Client: What is the target, and where does the binder sit?

Consultant: It is bacterial riboflavin synthase, an enzyme that makes vitamin B2. The site combines a largely hydrophobic helix face with neighbouring loops and strands. Nothing here is measured: both structures and outcomes come from structure prediction.

Client: The target sequence is: MFTGLIEEVAKVADVKKSLQGARVCIEATFCSELKVGASIAVNGVCLTVVSCGSHAFEVEVMNETLHLTNISKAKNVNLERAMLATGRFDGHIVSGHIDGVAKFISAREDGFSRVLRFEYPTKQIILKGSICVNGVSLTISGLCENFFEVSIIPHTLKNTNLSALCTGDLVNIETDMIAKYVEKMYRGAQPLKSAIDENFLKEHGF

The starting binder, a 76-residue minibinder, is: DPELEENIDEFNETVEELVELINKFKKKREKRGKKASKKEKERDLREAQRRYMKQMRKIYRAFFRIMQALLRLRAQ

Computed backbone of the complex, before any changes:
């Protein structure tokens, strides 16, 4: 589980495709702290470390993930290690399971912030909140039927790969897991009091 | 575990509060209907967004406490 707060932007050093998927080599500053089997979000995609070197680690990416995400094409990726048992909470709840890809349309300046526009289906959005874009926790600032906008402060642009987007670039999207849960409960016949229990936690990997 | 059960109950309460909030905004939007001015609709939307995000932050914190409790139990 992740927060959408990026630790570093890293270079993809190599991508080796096979019939089963791909093996991706990523350079990172924290490789000495990694263990094989650790979970890392790579552009918001939860991946498992299969090997670690001094300056790079490798992950295996299944074919389904390659087709549903931008991983096979990304040259620089946002990294976040899985949450620890301790520490403070910031951002939002990010699963690392991508719902789809959005197309970057344009950017405009708005005071000190930059507003990014993405083409993505938004028909179910009655409640606008957090969204995860390439693993970055952002708040939706604008919404229409087929696009959304986010307002991004300079710190976030500097410390993520969002500053390097060009029109037509694909970004990984995860909609808010908690908001999706609430929407399912609001529209379903299930009582809210039974909506979360130990079985729900097990089903979501807890 | 009593701590985990308490945290789950607290989370469910915060989600219930959000559903109530959504229902209130839906009813308010229906009462205003087509007669509301563009400025009135924009103001109501901004207020709804503010309250939604405030409640979502409560939900995130409650869920985080569940996660911390689970990790502590697994470390035992």
């Amino acid at each position: 589980m992740f927060t959408g707060l990026i630790e570093e932007v890293a270079k993809v050093a190599d991508v080796k495709k096979s019939l089963q998927g791909a093996r991706v080599c990523i350079e990172a500053t924290f490789c000495s702290e990694l263990k094989v089997g650790a979970s890392i979000a790579v552009n918001g995609v939860c991946l498992t470390v299969v090997s670690c070197g001094s300056h790079a680690f490798e992950v295996e990416v299944m074919n389904e993930t390659l087709h549903l995400t931008n991983i096979s094409k990304a040259k620089n990726v946002n990294l976040e290690r899985a949450m620890l048992a301790t520490g403070r909470f910031d951002g939002h709840i990010v699963s690392g399971h991508i719902d789809g890809v959005a197309k970057f349309i344009s950017a405009r300046e708005d005071g000190f912030s930059r507003v990014l526009r993405f083409e993505y289906p938004t028909k179910q959005i009655i409640l606008k909140g957090s969204i995860c874009v390439n693993g970055v926790s952002l708040t939706i600032s604008g919404l229409c039927e087929n696009f959304f906008e986010v307002s991004i402060i300079p710190h976030t642009l500097k410390n993520t790969n969002l500053s390097a987007l060009c029109t037509g670039d694909l970004v990984n999207i995860e909609t808010d897991m908690i908001a999706k849960y609430v929407e399912k409960m609001y529209r379903g016949a299930q009582p809210l009091k039974s909506a979360i229990d130990e079985n729900f936690l097990k089903e979501h990997g807890f | 575990d009593p701590e985990l059960e308490e945290n789950i109950d607290e989370f469910n309460e915060t989600v219930e509060e959000l559903v109530e909030l959504i229902n209130k905004f839906k009813k308010k939007r229906e009462k205003r209907g087509k007669k509301a001015s563009k400025k009135e609709k924009e103001r109501d939307l901004r207020e709804a967004q503010r309250r939604y995000m405030k409640q979502m932050r409560k939900i995130y914190r409650a869920f985080f406490r569940i996660m911390q409790a689970l990790l502590r139990l697994r470390a035992q």

How do they meet?

Consultant: Binder helix 1 lies against target Tyr181, Val182 and Tyr186. Helix 2 covers target Ile178 and the loops around Phe89. Each trial is compared with the current lead, initially this starting design.

Client: What does the binder change p.Val15Arg do?

Consultant: The modelled interaction gets much weaker. Val15, in helix 1, grazes target Tyr181 and Val182; with arginine, no reliable pose emerges. A long, charged side chain probably suits this greasy surface poorly.

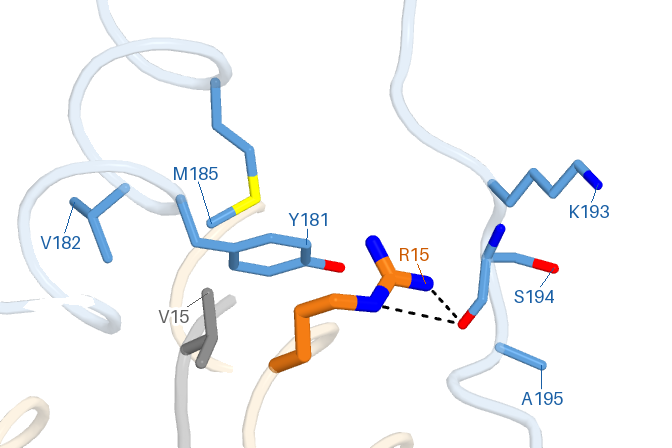
The change p.Val15Arg near target Tyr181, Val182 and Met185, with the old side chain gray, the new orange and target residues blue. Each close-up shows one of several predicted models, with close polar atoms joined by dashes; only those that persist from model to model count as bonds in the text.

Client: And p.Gln68Ser with p.Leu71Tyr, in helix 2?

Consultant: Together they weaken the modelled interaction, and the pose becomes uncertain. Gln68 originally hydrogen-bonds to the target's Gly87 backbone, while Leu71 rests on Ala85. Serine may be too short or tyrosine too bulky; the effects cannot be separated.

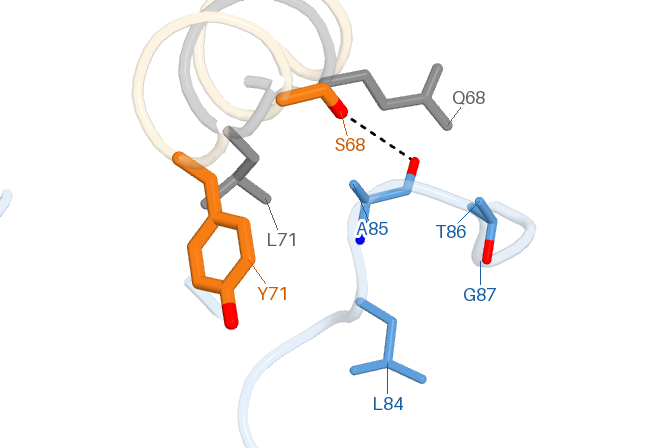
The changes p.Gln68Ser and p.Leu71Tyr beside target Ala85, Thr86 and Gly87.

Client: What about p.Ile22Leu, in helix 1?

Consultant: The modelled interaction gets stronger, making this the current lead. Both side chains touch target Tyr186. Binder Asn23 loses its hydrogen bond there, but Phe64, Gln68 and Arg72 gain contacts with the target's Ala85–Gly87 loop. Leucine's shape may seat the whole binder better.

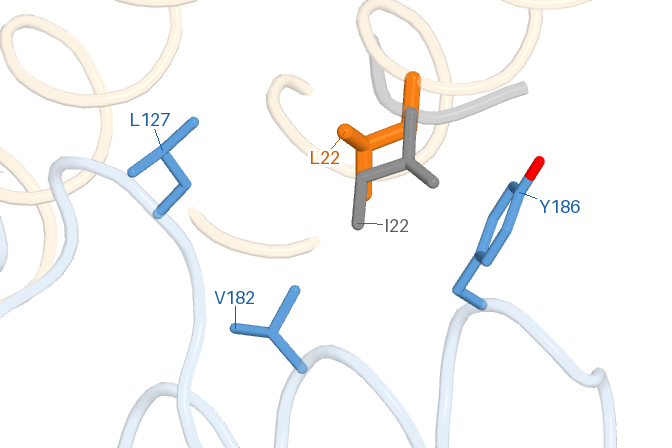
The change p.Ile22Leu beside target Val182 and Tyr186.

Client: Next, p.Met67Val in helix 2?

Consultant: The modelled interaction holds about level, so the current lead stays. Valine keeps target Met1 and Phe206 but loses Met83, and binder Gln68 leaves Thr86. A smaller hydrophobic residue seems adequate here.

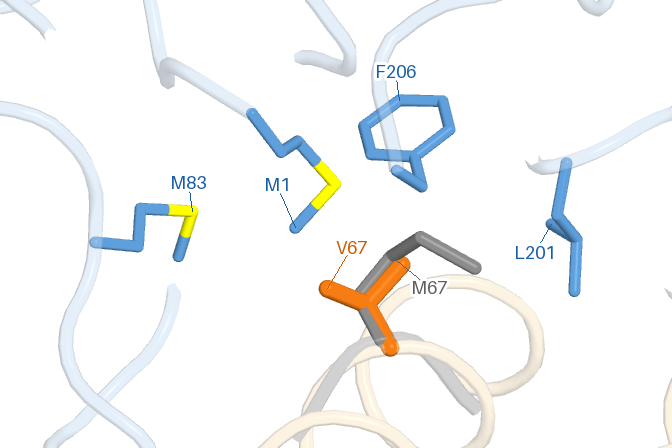
The change p.Met67Val among target Met1, Met83 and Phe206.

Client: How do p.Arg32Leu and p.Ile59Leu fare together?

Consultant: They strengthen the modelled interaction, and both join the current lead. Position 32, in helix 1, has no lasting target contact either way; position 59, in helix 2, stays against target Ile178. The contacts don't explain the gain, and neither change can claim it alone.

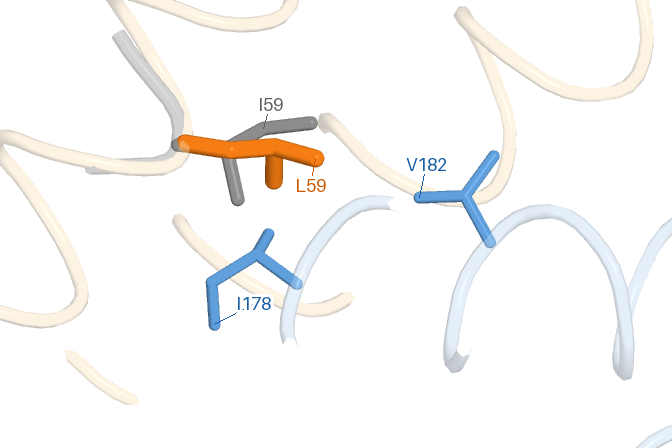
The change p.Ile59Leu near target Ile178 and Val182.

Client: Then p.Leu59Val?

Consultant: A weaker modelled interaction results. Valine hardly reaches target Ile178, and binder Phe11 loses that contact too. This position apparently needs more length than valine offers.

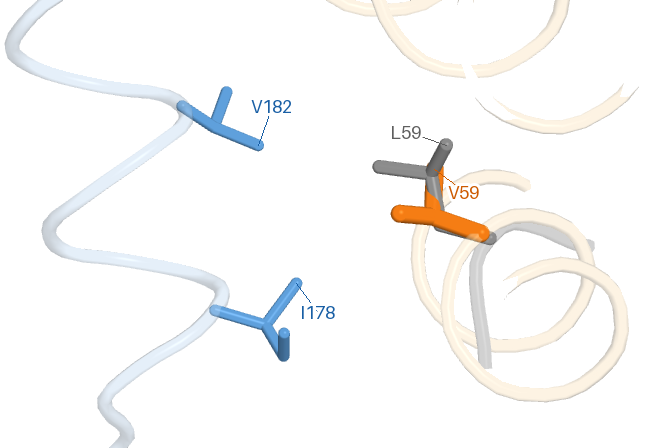
The change p.Leu59Val near target Ile178 and Val182.

Client: What happens with p.Leu22Thr?

Consultant: The modelled interaction weakens sharply. Threonine still touches target Tyr186, and binder Phe63 even gains Ile196 and Phe200. Presumably a small, polar side chain covers the tyrosine ring less well.

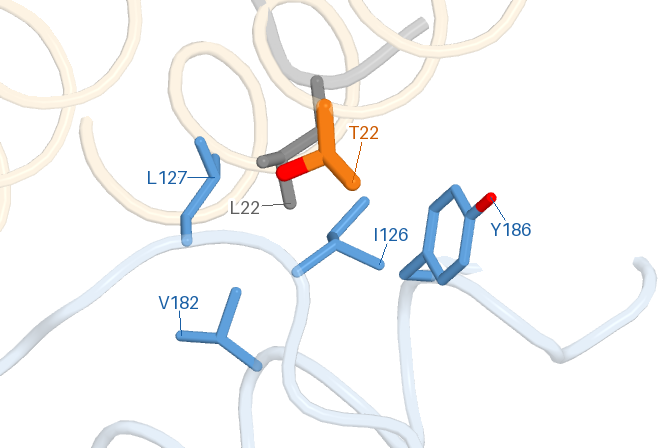
The change p.Leu22Thr beside target Val182 and Tyr186.

Client: And p.Tyr60Lys, in helix 2?

Consultant: That makes the modelled interaction weaker. Tyrosine nestles among target Phe89, His92, Ile93 and Ile178 and hydrogen-bonds to Asp176. Lysine forms a salt bridge with Asp176 but gives up His92 and Ile93. The charge pair seemingly cannot replace the ring's packing.

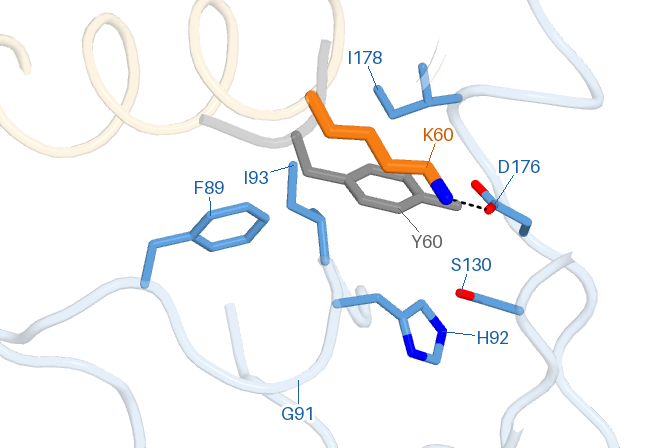
The change p.Tyr60Lys among target Phe89, His92, Ile93, Asp176 and Ile178.

Client: What of p.Leu22Glu?

Consultant: The modelled interaction is far weaker. Glutamate remains against target Tyr186, but binder Asn23 loses that residue and Val15 loses Tyr181. A charge on this hydrophobic patch likely unsettles helix 1.

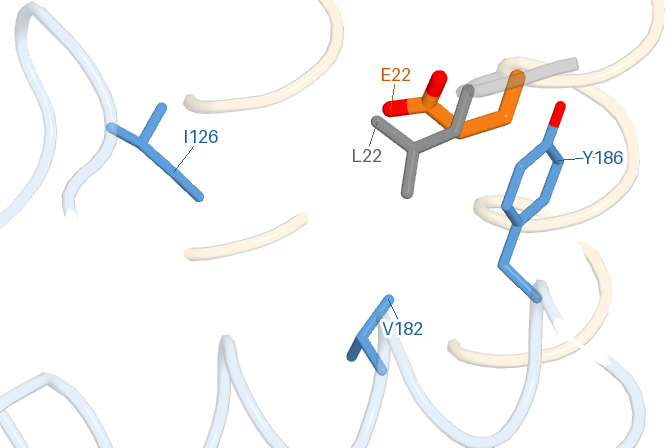
The change p.Leu22Glu beside target Val182 and Tyr186.

Client: How about p.Tyr52Leu, in helix 2?

Consultant: It greatly weakens the modelled interaction. Tyrosine only brushes target Gly129 and Ala179, whereas leucine settles on Leu127. Farther along, binder Phe63 loses Met1 and Gln68 loses Ala85, so the large ring may help position the helix.

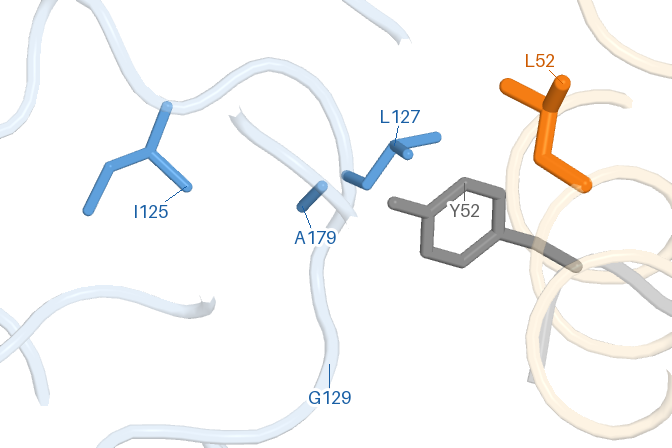
The change p.Tyr52Leu near target Leu127, Gly129 and Ala179.

Client: And p.Met56Val, one turn along?

Consultant: The modelled interaction gets much weaker, with no dependable pose. Methionine lies across target Ile178 and Ala179. Valine, shorter and less comfortable in a helix, probably cannot fill that space.

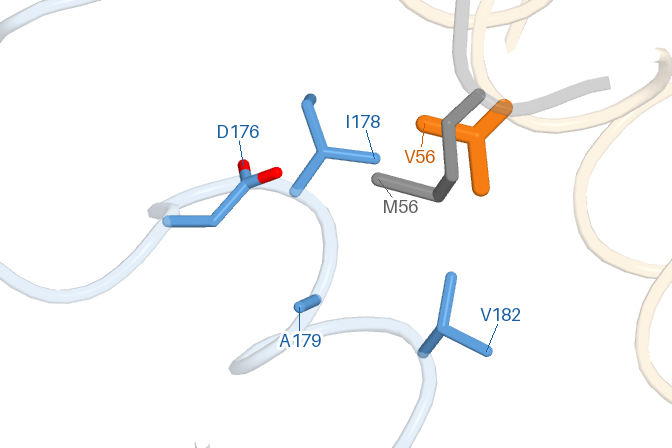
The change p.Met56Val beside target Ile178 and Ala179.

Client: What does p.Leu22Ala give?

Consultant: Again the modelled interaction is much weaker. Alanine still meets target Tyr186, so merely touching is not enough. With threonine and glutamate, this suggests a need for both bulk and hydrophobicity.

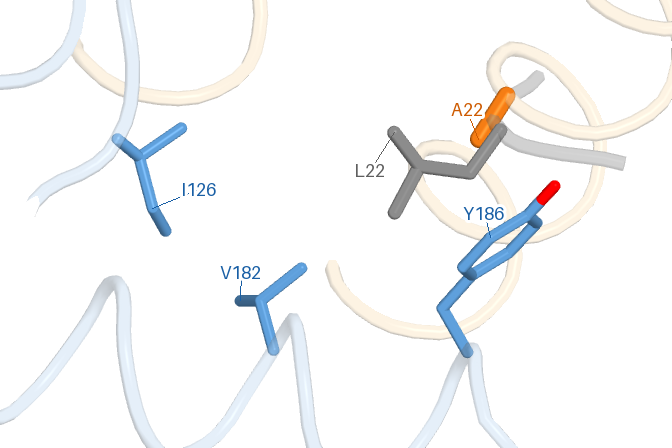
The change p.Leu22Ala beside target Val182 and Tyr186.

Client: What about p.Leu45Glu, in helix 2?

Consultant: A stronger modelled interaction makes this the current lead. Leucine just skims target Leu127, and glutamate has no persistent contact. However, binder Gln49 trades its Leu127 contact for hydrogen bonds to the backbones of Lys128 and Ile140. The benefit may therefore be indirect.

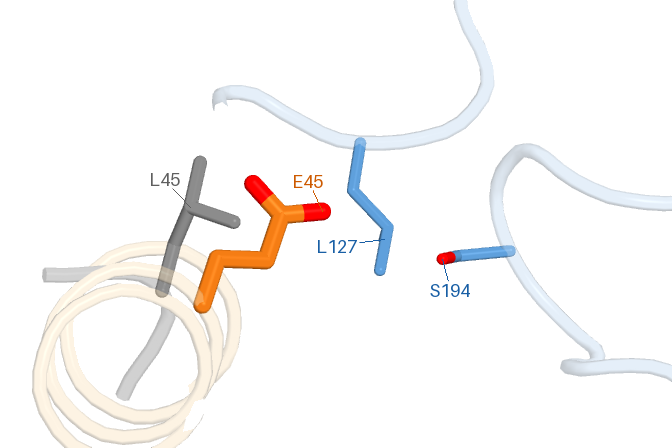
The change p.Leu45Glu near target Leu127.

Client: And p.Leu70Arg, also in helix 2?

Consultant: The modelled interaction is essentially unchanged, and the current lead stands. Leucine has no regular partner; arginine forms a salt bridge with target Glu198, touches Leu201 and hydrogen-bonds to the Phe206 backbone. Perhaps the cost of pinning down flexible groups offsets these contacts.

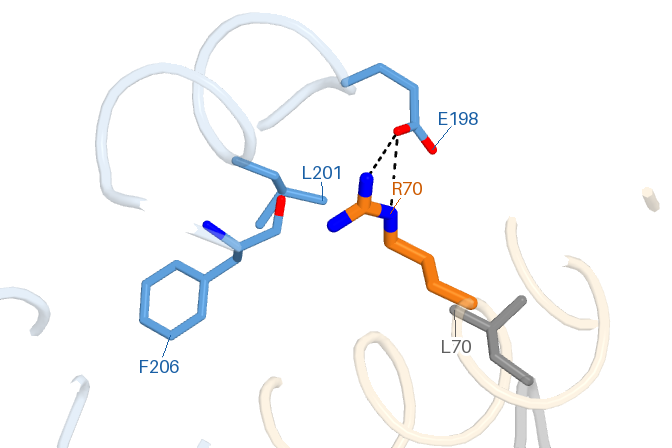
The change p.Leu70Arg near target Glu198, Leu201 and Phe206.

Client: What do p.Arg29Phe and p.Tyr60Phe do?

Consultant: The pair leaves the modelled interaction far weaker and the pose unresolved. Arg29, in helix 1, has no stable target contact, while Tyr60 hydrogen-bonds to target Ser130 and Asp176. Losing its hydroxyl is a plausible cause, but the change at 29 could also contribute.

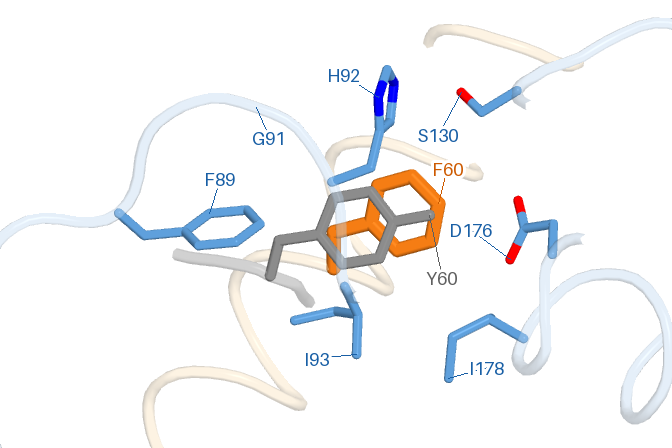
The change p.Tyr60Phe near target Phe89, Ser130 and Asp176.

Client: How about p.Val15Met with p.Leu18Phe, in helix 1?

Consultant: The modelled interaction gets weaker. Methionine keeps valine's contacts with target Tyr181 and Met185 and adds Val182 and Ala195; position 18 stays on Val182. Yet binder Phe11 loses Tyr181, and Gln49 loses both backbone hydrogen bonds. The combined bulk may displace the binder.

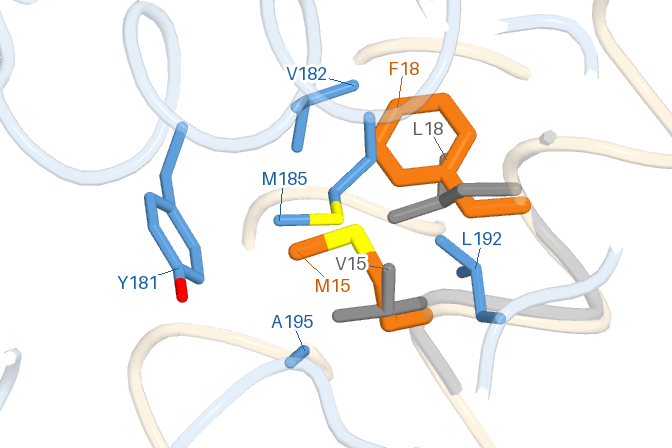
The changes p.Val15Met and p.Leu18Phe near target Tyr181, Val182 and Met185, with the old binder laid onto the new pose.

Client: And p.Glu30Phe with p.Tyr52Lys?

Consultant: The modelled interaction weakens greatly. Position 30, in helix 1, makes no consistent target contact either way. Tyr52 rests on target Leu127 in the current lead, whereas lysine only grazes Ile126. Binder Gln49 loses both backbone hydrogen bonds, and Tyr60 its bond to Ser130. This fits a positioning role for Tyr52, though the two changes are not separated.

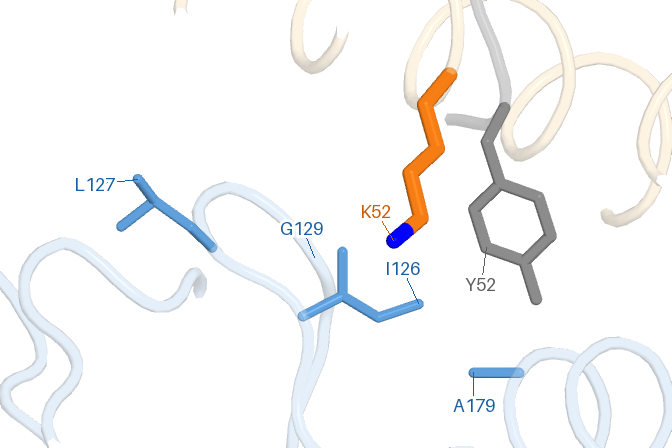
The change p.Tyr52Lys near target Ile126 and Leu127.

Client: Which design is best overall?

Consultant: The one carrying p.Ile22Leu, p.Arg32Leu, p.Leu45Glu and p.Ile59Leu. Its modelled interaction is far stronger than the starting design's, and the interface is confidently predicted. Its sequence is: DPELEENIDEFNETVEELVELLNKFKKKREKLGKKASKKEKERDEREAQRRYMKQMRKLYRAFFRIMQALLRLRAQ

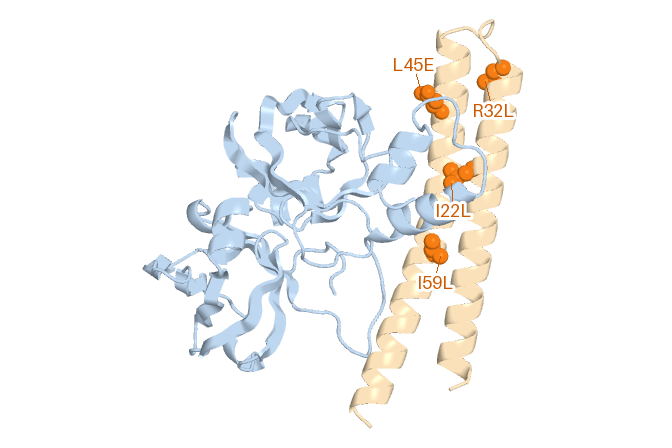
The final complex, with the target pale blue, the binder pale orange and side chains that differ from the start as orange spheres.

Client: So what does this target want from a binder?

Consultant: The predictions favor well-fitted hydrophobic side chains along the target helix: leucine at binder position 22 against Tyr186, methionine at 56 and leucine at 59 against Ile178, and Val15 and Leu18 against Tyr181, Met185 and Val182. They also favor tyrosine at 52, beside target Leu127, and at 60, where the ring packs against Phe89 and the hydroxyl reaches Ser130 and Asp176.

Binder Phe63 and Phe64 extend the hydrophobic interface, though neither is varied, and position 67 accepts methionine or valine. At the edges, Gln49 and Gln68 hydrogen-bond to the target backbone, and glutamate is preferred to leucine at 45.

The predictions argue against charges at 15, 22 and 60, against shrinking 22, 52, 56 or 59, and against enlarging 15 and 18 together. Extra contacts alone, even a salt bridge, do not ensure a stronger modelled interaction.